Reshaping a helical minibinder against Vibrio enterobactin synthase component D

The starting design was a 73-residue minibinder that laid its first two helices against the target, enterobactin synthase component D from Vibrio. All structures and binding outcomes here were computed, and none came from an experiment.

Target sequence: MDRQEFLISSPVGLLDFPDTIEVQHTGFDVNKYHQSLFDHYQVDFPASLGKAVDKRCAEYLAGRIVARKAIERINGTTPQIGTHKDRSPIWPQGLIGSITHSDGVVIAVVAEPKHHRLLGIDFEHWMSAQLADELCDQLLDQSEKQLLLQSDLAFERGVTLIFSLKESFYKALYPHVNTFFGFDEARVRSIDTTNGTFTIELLTSFGKEYQQGWSIKGCFSVFREGVVTYVFQ

Starting design: GFEELEDEYDRLDEELEKNKFEYDRRKAIEKLLMQQRFGVRKIFKKIKKGENSDELLKELENLIKETKELMKQ

The two are predicted to dock like this:
């Protein structure tokens, strides 16, 4: 019956991406996951998932389903998408992309490098007030705390938002800087809650192209359960 | 090794989703899982730079142990 399907409706609404970026998303039900679904959807089962729990496998599968659909809409092909040791996707030559998962929802964004050099997306469920209070010093510096105090955001939503903004920024830059960087190596400079935009700045240099002070504008969309943040250039 | 600790994080994350926990205990587990996620990122940063990651690996292992203890009740 239809109630038994792995893929379900997605709560994700409109994301403000240009037509040069293909956006695909779906909901999925981990309780309906079976490894045979990899064959069904023609997604290669990587050796790295051999001992993984069902949730990890379901997120991987759902992510590859929507990412390959995005690729198909761009160029009519459905190539396999590999996995680095850090679990980030290996995009086929001539494509860039980003995949995010949270709580039975997956979003993939894909583009061609001739149109976009940077692309990152992150979806986070709202932190509780207690969790936000306990983590805020790890995630935010004093200027970022001041931004939130001056905003109309509930504190925990502000902390969640800045965490997600830094995650999407990191995902956009990682392929170019080829190193992980921490929350203290980027700073959110502005948040516009009316338009769902922000600016974020590097506090550290990563070679000639991405020097300290380099900044970019990005976007976010608020949903009932959380926030999606995204960066593209 | 680090890969096994990542796999253990995945198991704990699934267990939180699959099971009902008392409200305050659930919040404590969520904090520990978030700290594990941060720890994984810090360890990858050390590995990419060729720096020693042993202290961070021990911290991650301890977070995992603490999380398991909270889940047992």

The binder's first helix offered mostly acidic side chains to a basic patch: E6, D7 and D10 paired with target R87, and D13 and E17 with target K55. Binder E14 hydrogen-bonded to the backbone of target D54 and K55. On the second helix, M34 and F38 filled a hydrophobic patch around target L135 and F163. Binder R37 and R41 reached target E167, while F44 and K45 rested against target F180.

Each step edited the template, meaning the best design so far, and was compared with it.

The first step, R37G+K42P+K48R, gave far lower predicted affinity, with no reliable binding pose. Binder R37 had formed salt bridges with target E124 and E167, K48 had hydrogen-bonded to target N178, and K42 had no steady partner. Glycine and proline both destabilize helices, so the second helix may have suffered, though no single edit could be blamed.

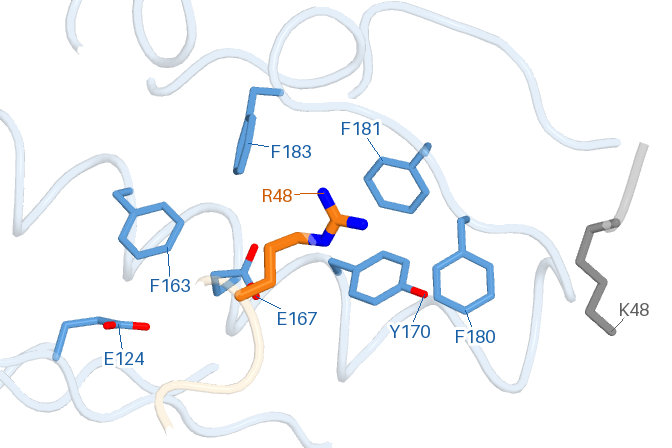
K48R, with the variant laid onto the earlier pose near target Y170, F180 and F181; old side chains are gray, new ones orange and target residues blue. These views use one predicted model apiece and draw its polar contacts as dashes; some don't hold up in repeat predictions, and the text doesn't count them.

With K27L+R37Y+F44E, predicted affinity was again far lower and the pose uncertain. Binder K27 had only grazed target S128 and Q130, but F44 had lain against target K85, D86 and F180. The edits exchanged that ring for an acid near D86 and put a bulky ring beside target E124 and E167, either of which could have been costly.

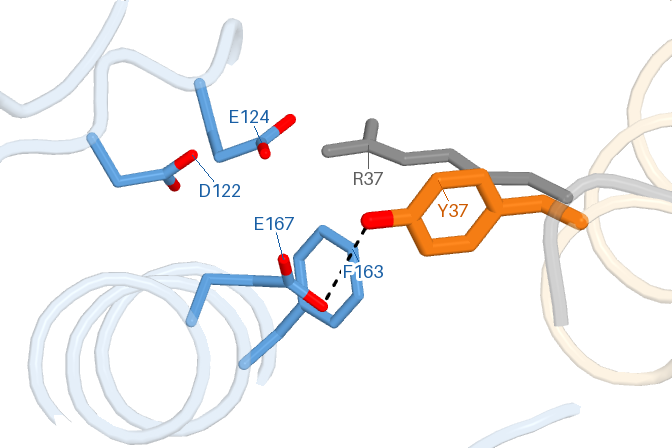
R37Y with target D122, E124, F163 and E167.

R37L alone made predicted affinity far lower and left no dependable pose. Leucine might have kept the arginine's contact with target F163, but it could not pair with E124 or E167. A greasy side chain probably suited this acidic spot poorly, since covering carboxylates takes away their water and offers nothing in return.

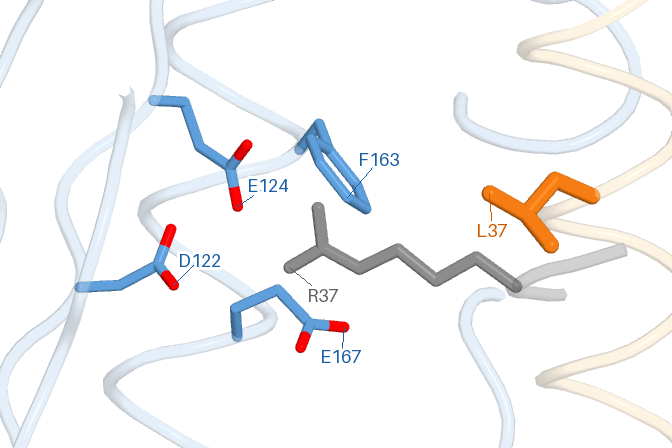
R37L, laid onto the earlier pose, with target E124, F163 and E167.

Far lower predicted affinity also followed E6K+E17A+F44K, which could not be placed with confidence. Binder E6 and E17 had paired with target R87 and K55. Both acids were now gone, and the new lysines, one replacing the ring at 44, may have been repelled by target R87 and K85.

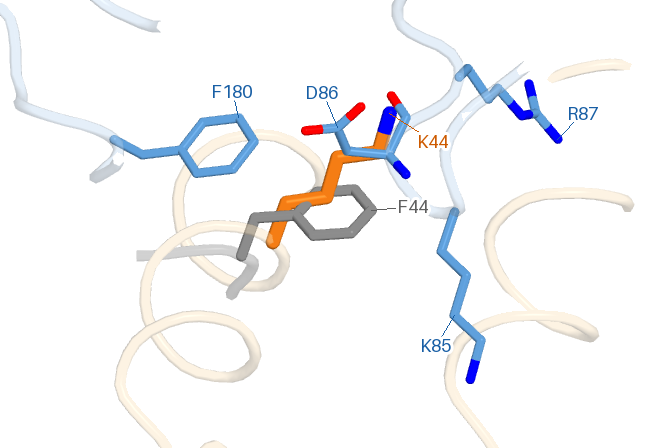
F44K, laid onto the earlier pose, with target K85, D86, R87 and F180.

For E6N+F38Q+R41T, predicted affinity was far lower, without a credible pose. Binder F38 had sat among target L135, Q138, L139, F163 and F183, and R41 had bound target E167 and the backbone of F181. Glutamine was a polar substitute in an oily pocket, threonine lacked arginine's reach and charge, and asparagine could not keep the salt bridge to target R87. Their separate costs were unknown.

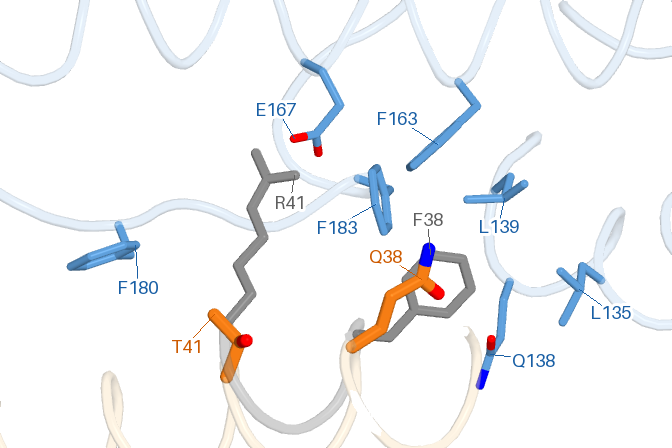
F38Q+R41T, laid onto the earlier pose, with target L139, F163, E167 and F183.

D13I+K42F+F44Y likewise had far lower predicted affinity and no settled pose. It removed the acid that paired with target K55, put a hydrophobic ring at a position with no steady contact, and added a hydroxyl to the ring beside target K85, D86 and F180. Any of these could have contributed.

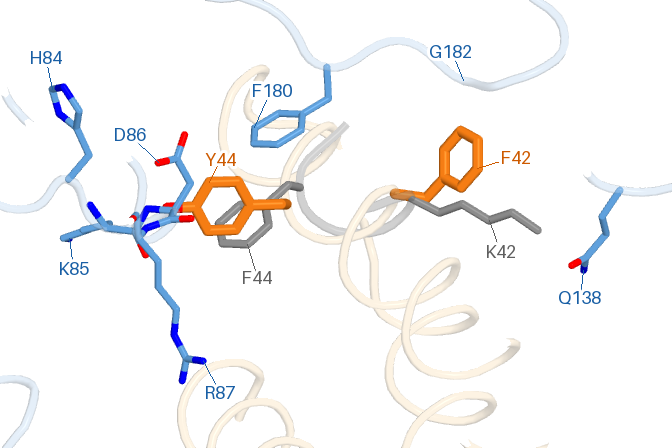
F44Y+K42F, laid onto the earlier pose, with target K85, D86 and F180.

Predicted affinity was about the same after E6W+R37S+F44Q. Binder W6 lay against target D86 and R87 without the former salt bridge, S37 had no steady contact, and Q44 kept only target F180. Binder R41 also lost its backbone hydrogen bond. The contacts did not explain why so much loss was tolerated, but the salt bridges of R37 were evidently dispensable in this combination. Small, polar serine may have left the target's acids hydrated where leucine could not. The template was retained.

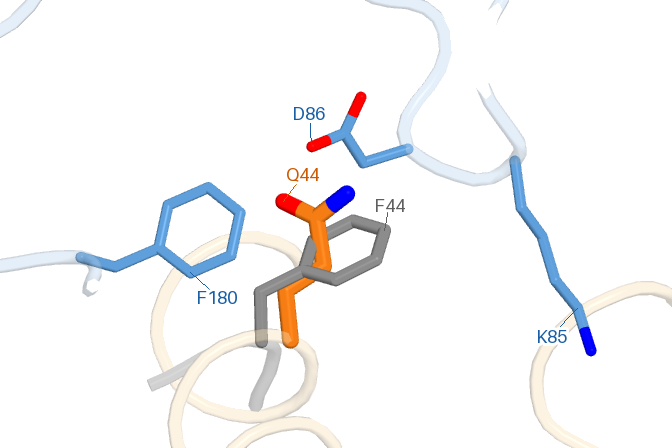
F44Q with target K85, D86 and F180.

E14R+F38Y+F44Y left predicted affinity far lower and the binding mode unresolved. Binder E14 had accepted hydrogen bonds from the backbone of target D54 and K55, a role arginine's side chain cannot fill. Tyrosine at 38 also brought a hydroxyl to the hydrophobic pocket. F44Y had now appeared in two poor variants, though never alone.

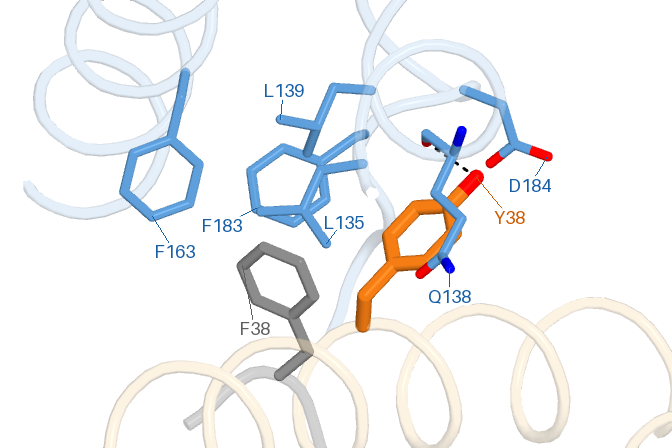
F38Y with target L135, Q138, L139, F163 and F183.

K48W made no real difference to predicted affinity and was not kept. The lysine's hydrogen bond to target N178 gave way to a bond with that residue's backbone, and the indole spread over target N178, T179 and F180. Covering more surface at this end of the helix brought no evident benefit.

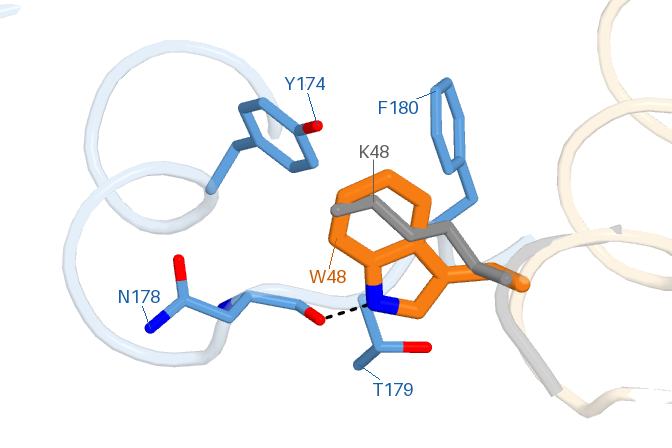
K48W with target Y174, N178, T179 and F180.

Predicted affinity was higher with E17D, which became the template. The shorter acid kept both the contact and the salt bridge with target K55. Binder D13 now also nestled against K55, while D7 lost its salt bridge to target R87. A closer fit around K55 may have outweighed that loss.

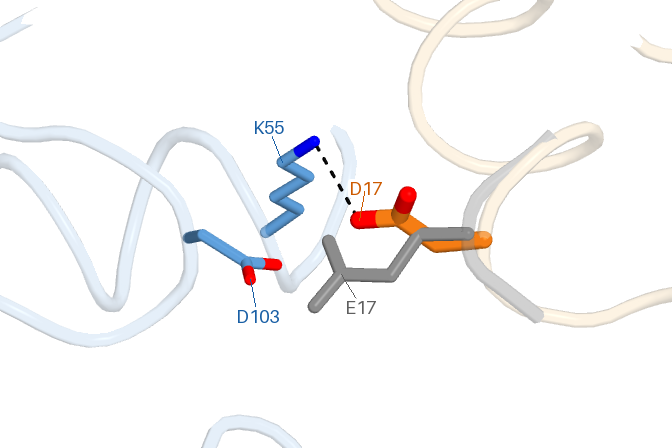
E17D with target K55 and D103.

On this template, D24Q+K27I+K45R gave far higher predicted affinity, and all three edits were carried forward. Binder D24 had lacked a steady partner, whereas Q24 hydrogen-bonded to target Q130. I27 settled against target Q130 and L131, where lysine had made only a glancing approach, and binder E30 took over contact with L131 from K31. At the other end, R45 kept the lysine's contacts with target F180 and E185 and added a hydrogen bond to the F180 backbone. The helix thus seemed better anchored at both ends, although the gain could not be divided among the edits.

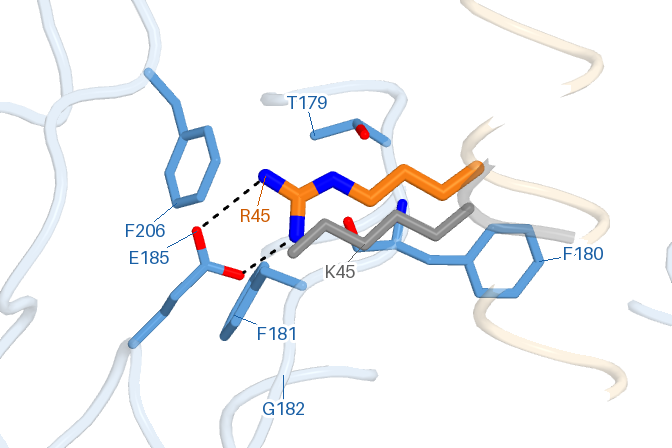
K45R with target F180, F181 and E185.

R11K+F38W+R41M brought far lower predicted affinity and no trustworthy pose. Binder R11 had touched target V53, and lysine was a mild substitution. The likelier problems were tryptophan crowding the pocket by target F163 and F183, and methionine giving up the salt bridge to target E167.

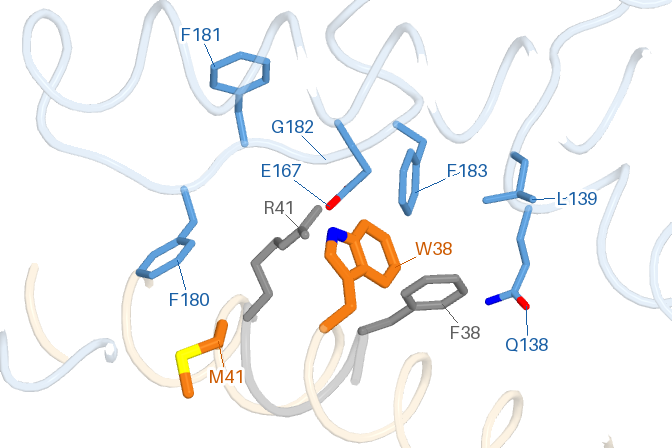
F38W+R41M, laid onto the earlier pose, with target L139, E167, F180 and F183.

K48Q left predicted affinity essentially unchanged. In the template, binder K48 hydrogen-bonded to target Y174 and N178, and glutamine kept only the bond to Y174. Together with the tryptophan result, this suggested that position 48 needed no positive charge. The lysine stayed.

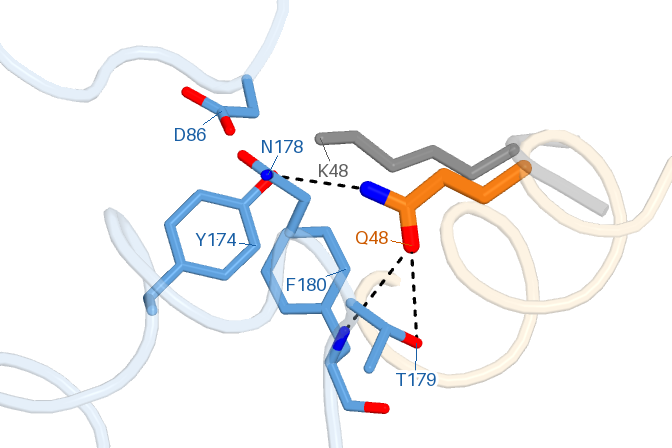
K48Q with target Y174 and N178.

Nor did R37S+F44Q+K49N appreciably move predicted affinity, so it was set aside. Serine again gave up the salt bridges to target E124 and E167, and glutamine kept target F180 but lost K85 and D86. Binder N49 brushed target T179, and binder M34 gained a contact with target M127. R37S+F44Q had now been tolerated on two templates, though the contacts offered little explanation.

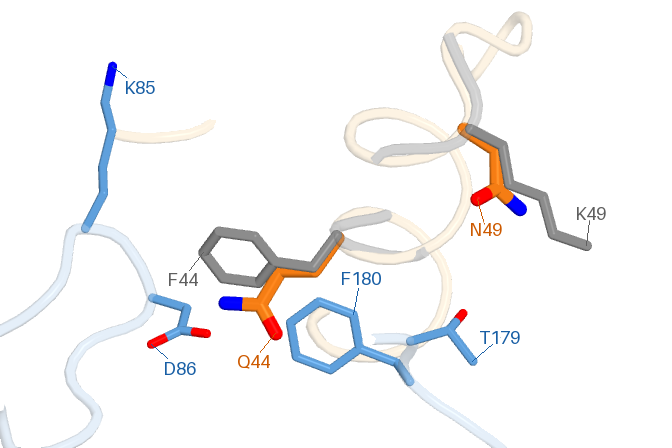
F44Q+K49N with target K85, D86, T179 and F180.

Made by itself, E6W gave lower predicted affinity. Binder E6 was by now only in faint contact with target R87. Tryptophan lay against that arginine, and binder D10 gained contact with target R56, so the contacts did not account for the decline. An acid may have suited this basic neighborhood better, although W6 had been tolerated earlier alongside other edits.

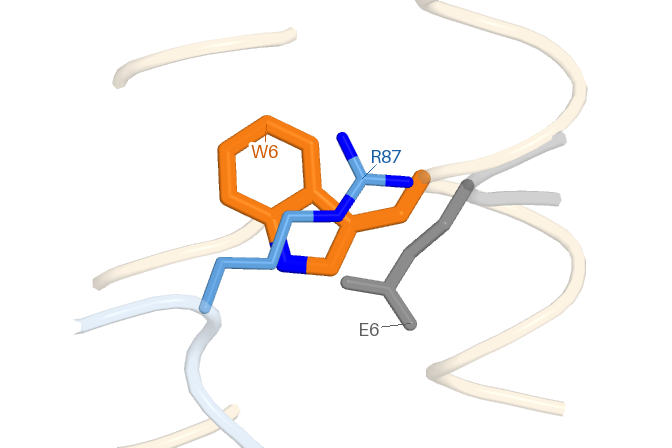
E6W with target R87.

With K49N alone, predicted affinity held about level and the template stood. The lysine had no steady partner and the asparagine only skimmed target T179, as expected of a position at the rim of the interface.

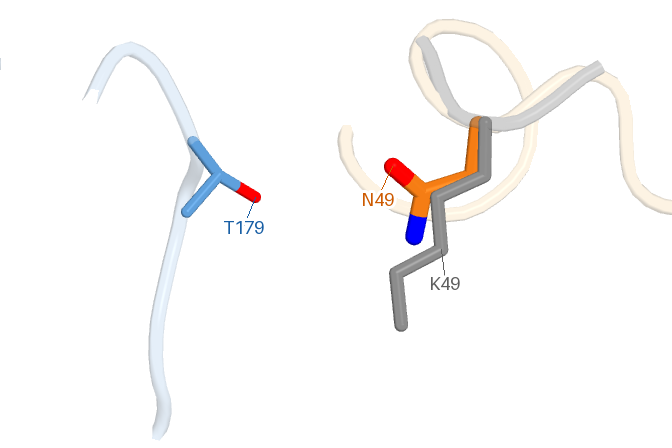
K49N with target T179.

L70I also left predicted affinity much as it was, and was not adopted. This position lay in the binder's third helix, where neither of the two similar side chains made steady contact with the target.

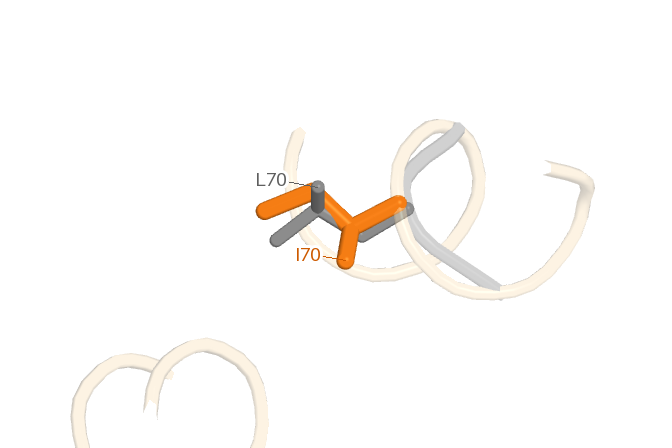
L70I, with no target residue close enough to be drawn.

Predicted affinity was far lower for D10E+E14A+K31R. Binder E10 kept the salt bridges to target R56 and R87, and R31 added one to target E134, which lysine had merely touched. Binder A14 still met target K55, but lost V53 and the hydrogen bonds to the D54 and K55 backbone. Those losses were the most plausible cause, though E14A was not tried alone.

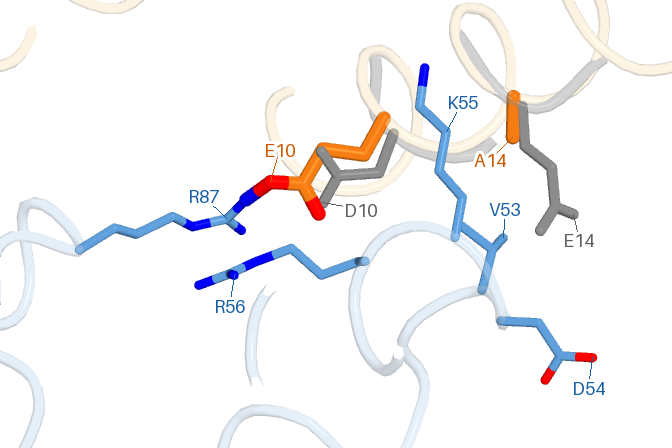
E14A+D10E with target V53, D54, K55, R56 and R87.

The best design overall carried E17D+D24Q+K27I+K45R. Its predicted affinity was far higher than the starting design's, and its interface was modelled with confidence.

Final design: GFEELEDEYDRLDEELDKNKFEYQRRIAIEKLLMQQRFGVRKIFRKIKKGENSDELLKELENLIKETKELMKQ

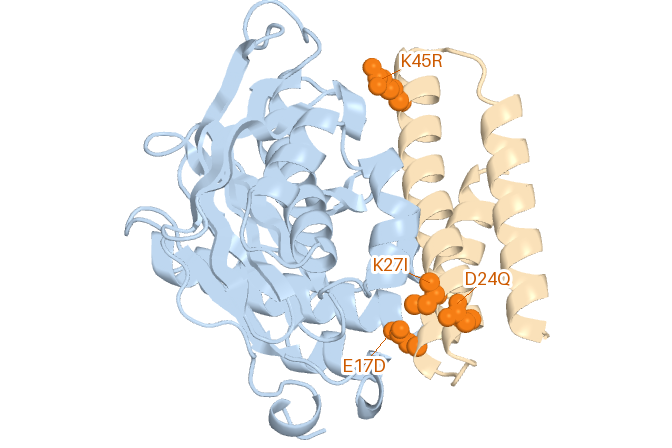
The whole final complex, with the target pale blue, the binder pale orange and the side chains that differ from the start as orange spheres.

Against this target, the predictions favored an acidic first helix facing target K55, R56 and R87. That meant carboxylates at binder positions 10 and 13, a glutamate at 14 to reach the target backbone, and aspartate over glutamate at 17, despite the nearby like charge of target D103.

On the second helix they favored M34 and F38 in the hydrophobic patch, R41 opposite target E167, and the combination of Q24 and I27 by target Q130 and L131 with R45 by target F180 and E185. Position 37 accepted arginine, or serine when position 44 was glutamine rather than phenylalanine. Positions 48, 49 and 70 were indifferent to the substitutions tried.

The clearest edits to avoid were leucine at 37 and, less severely, tryptophan at 6. Every variant that replaced E14, F38 or R41, put a charge or tyrosine at 44, or introduced glycine and proline into the second helix also had far lower predicted affinity, although those edits always came with others.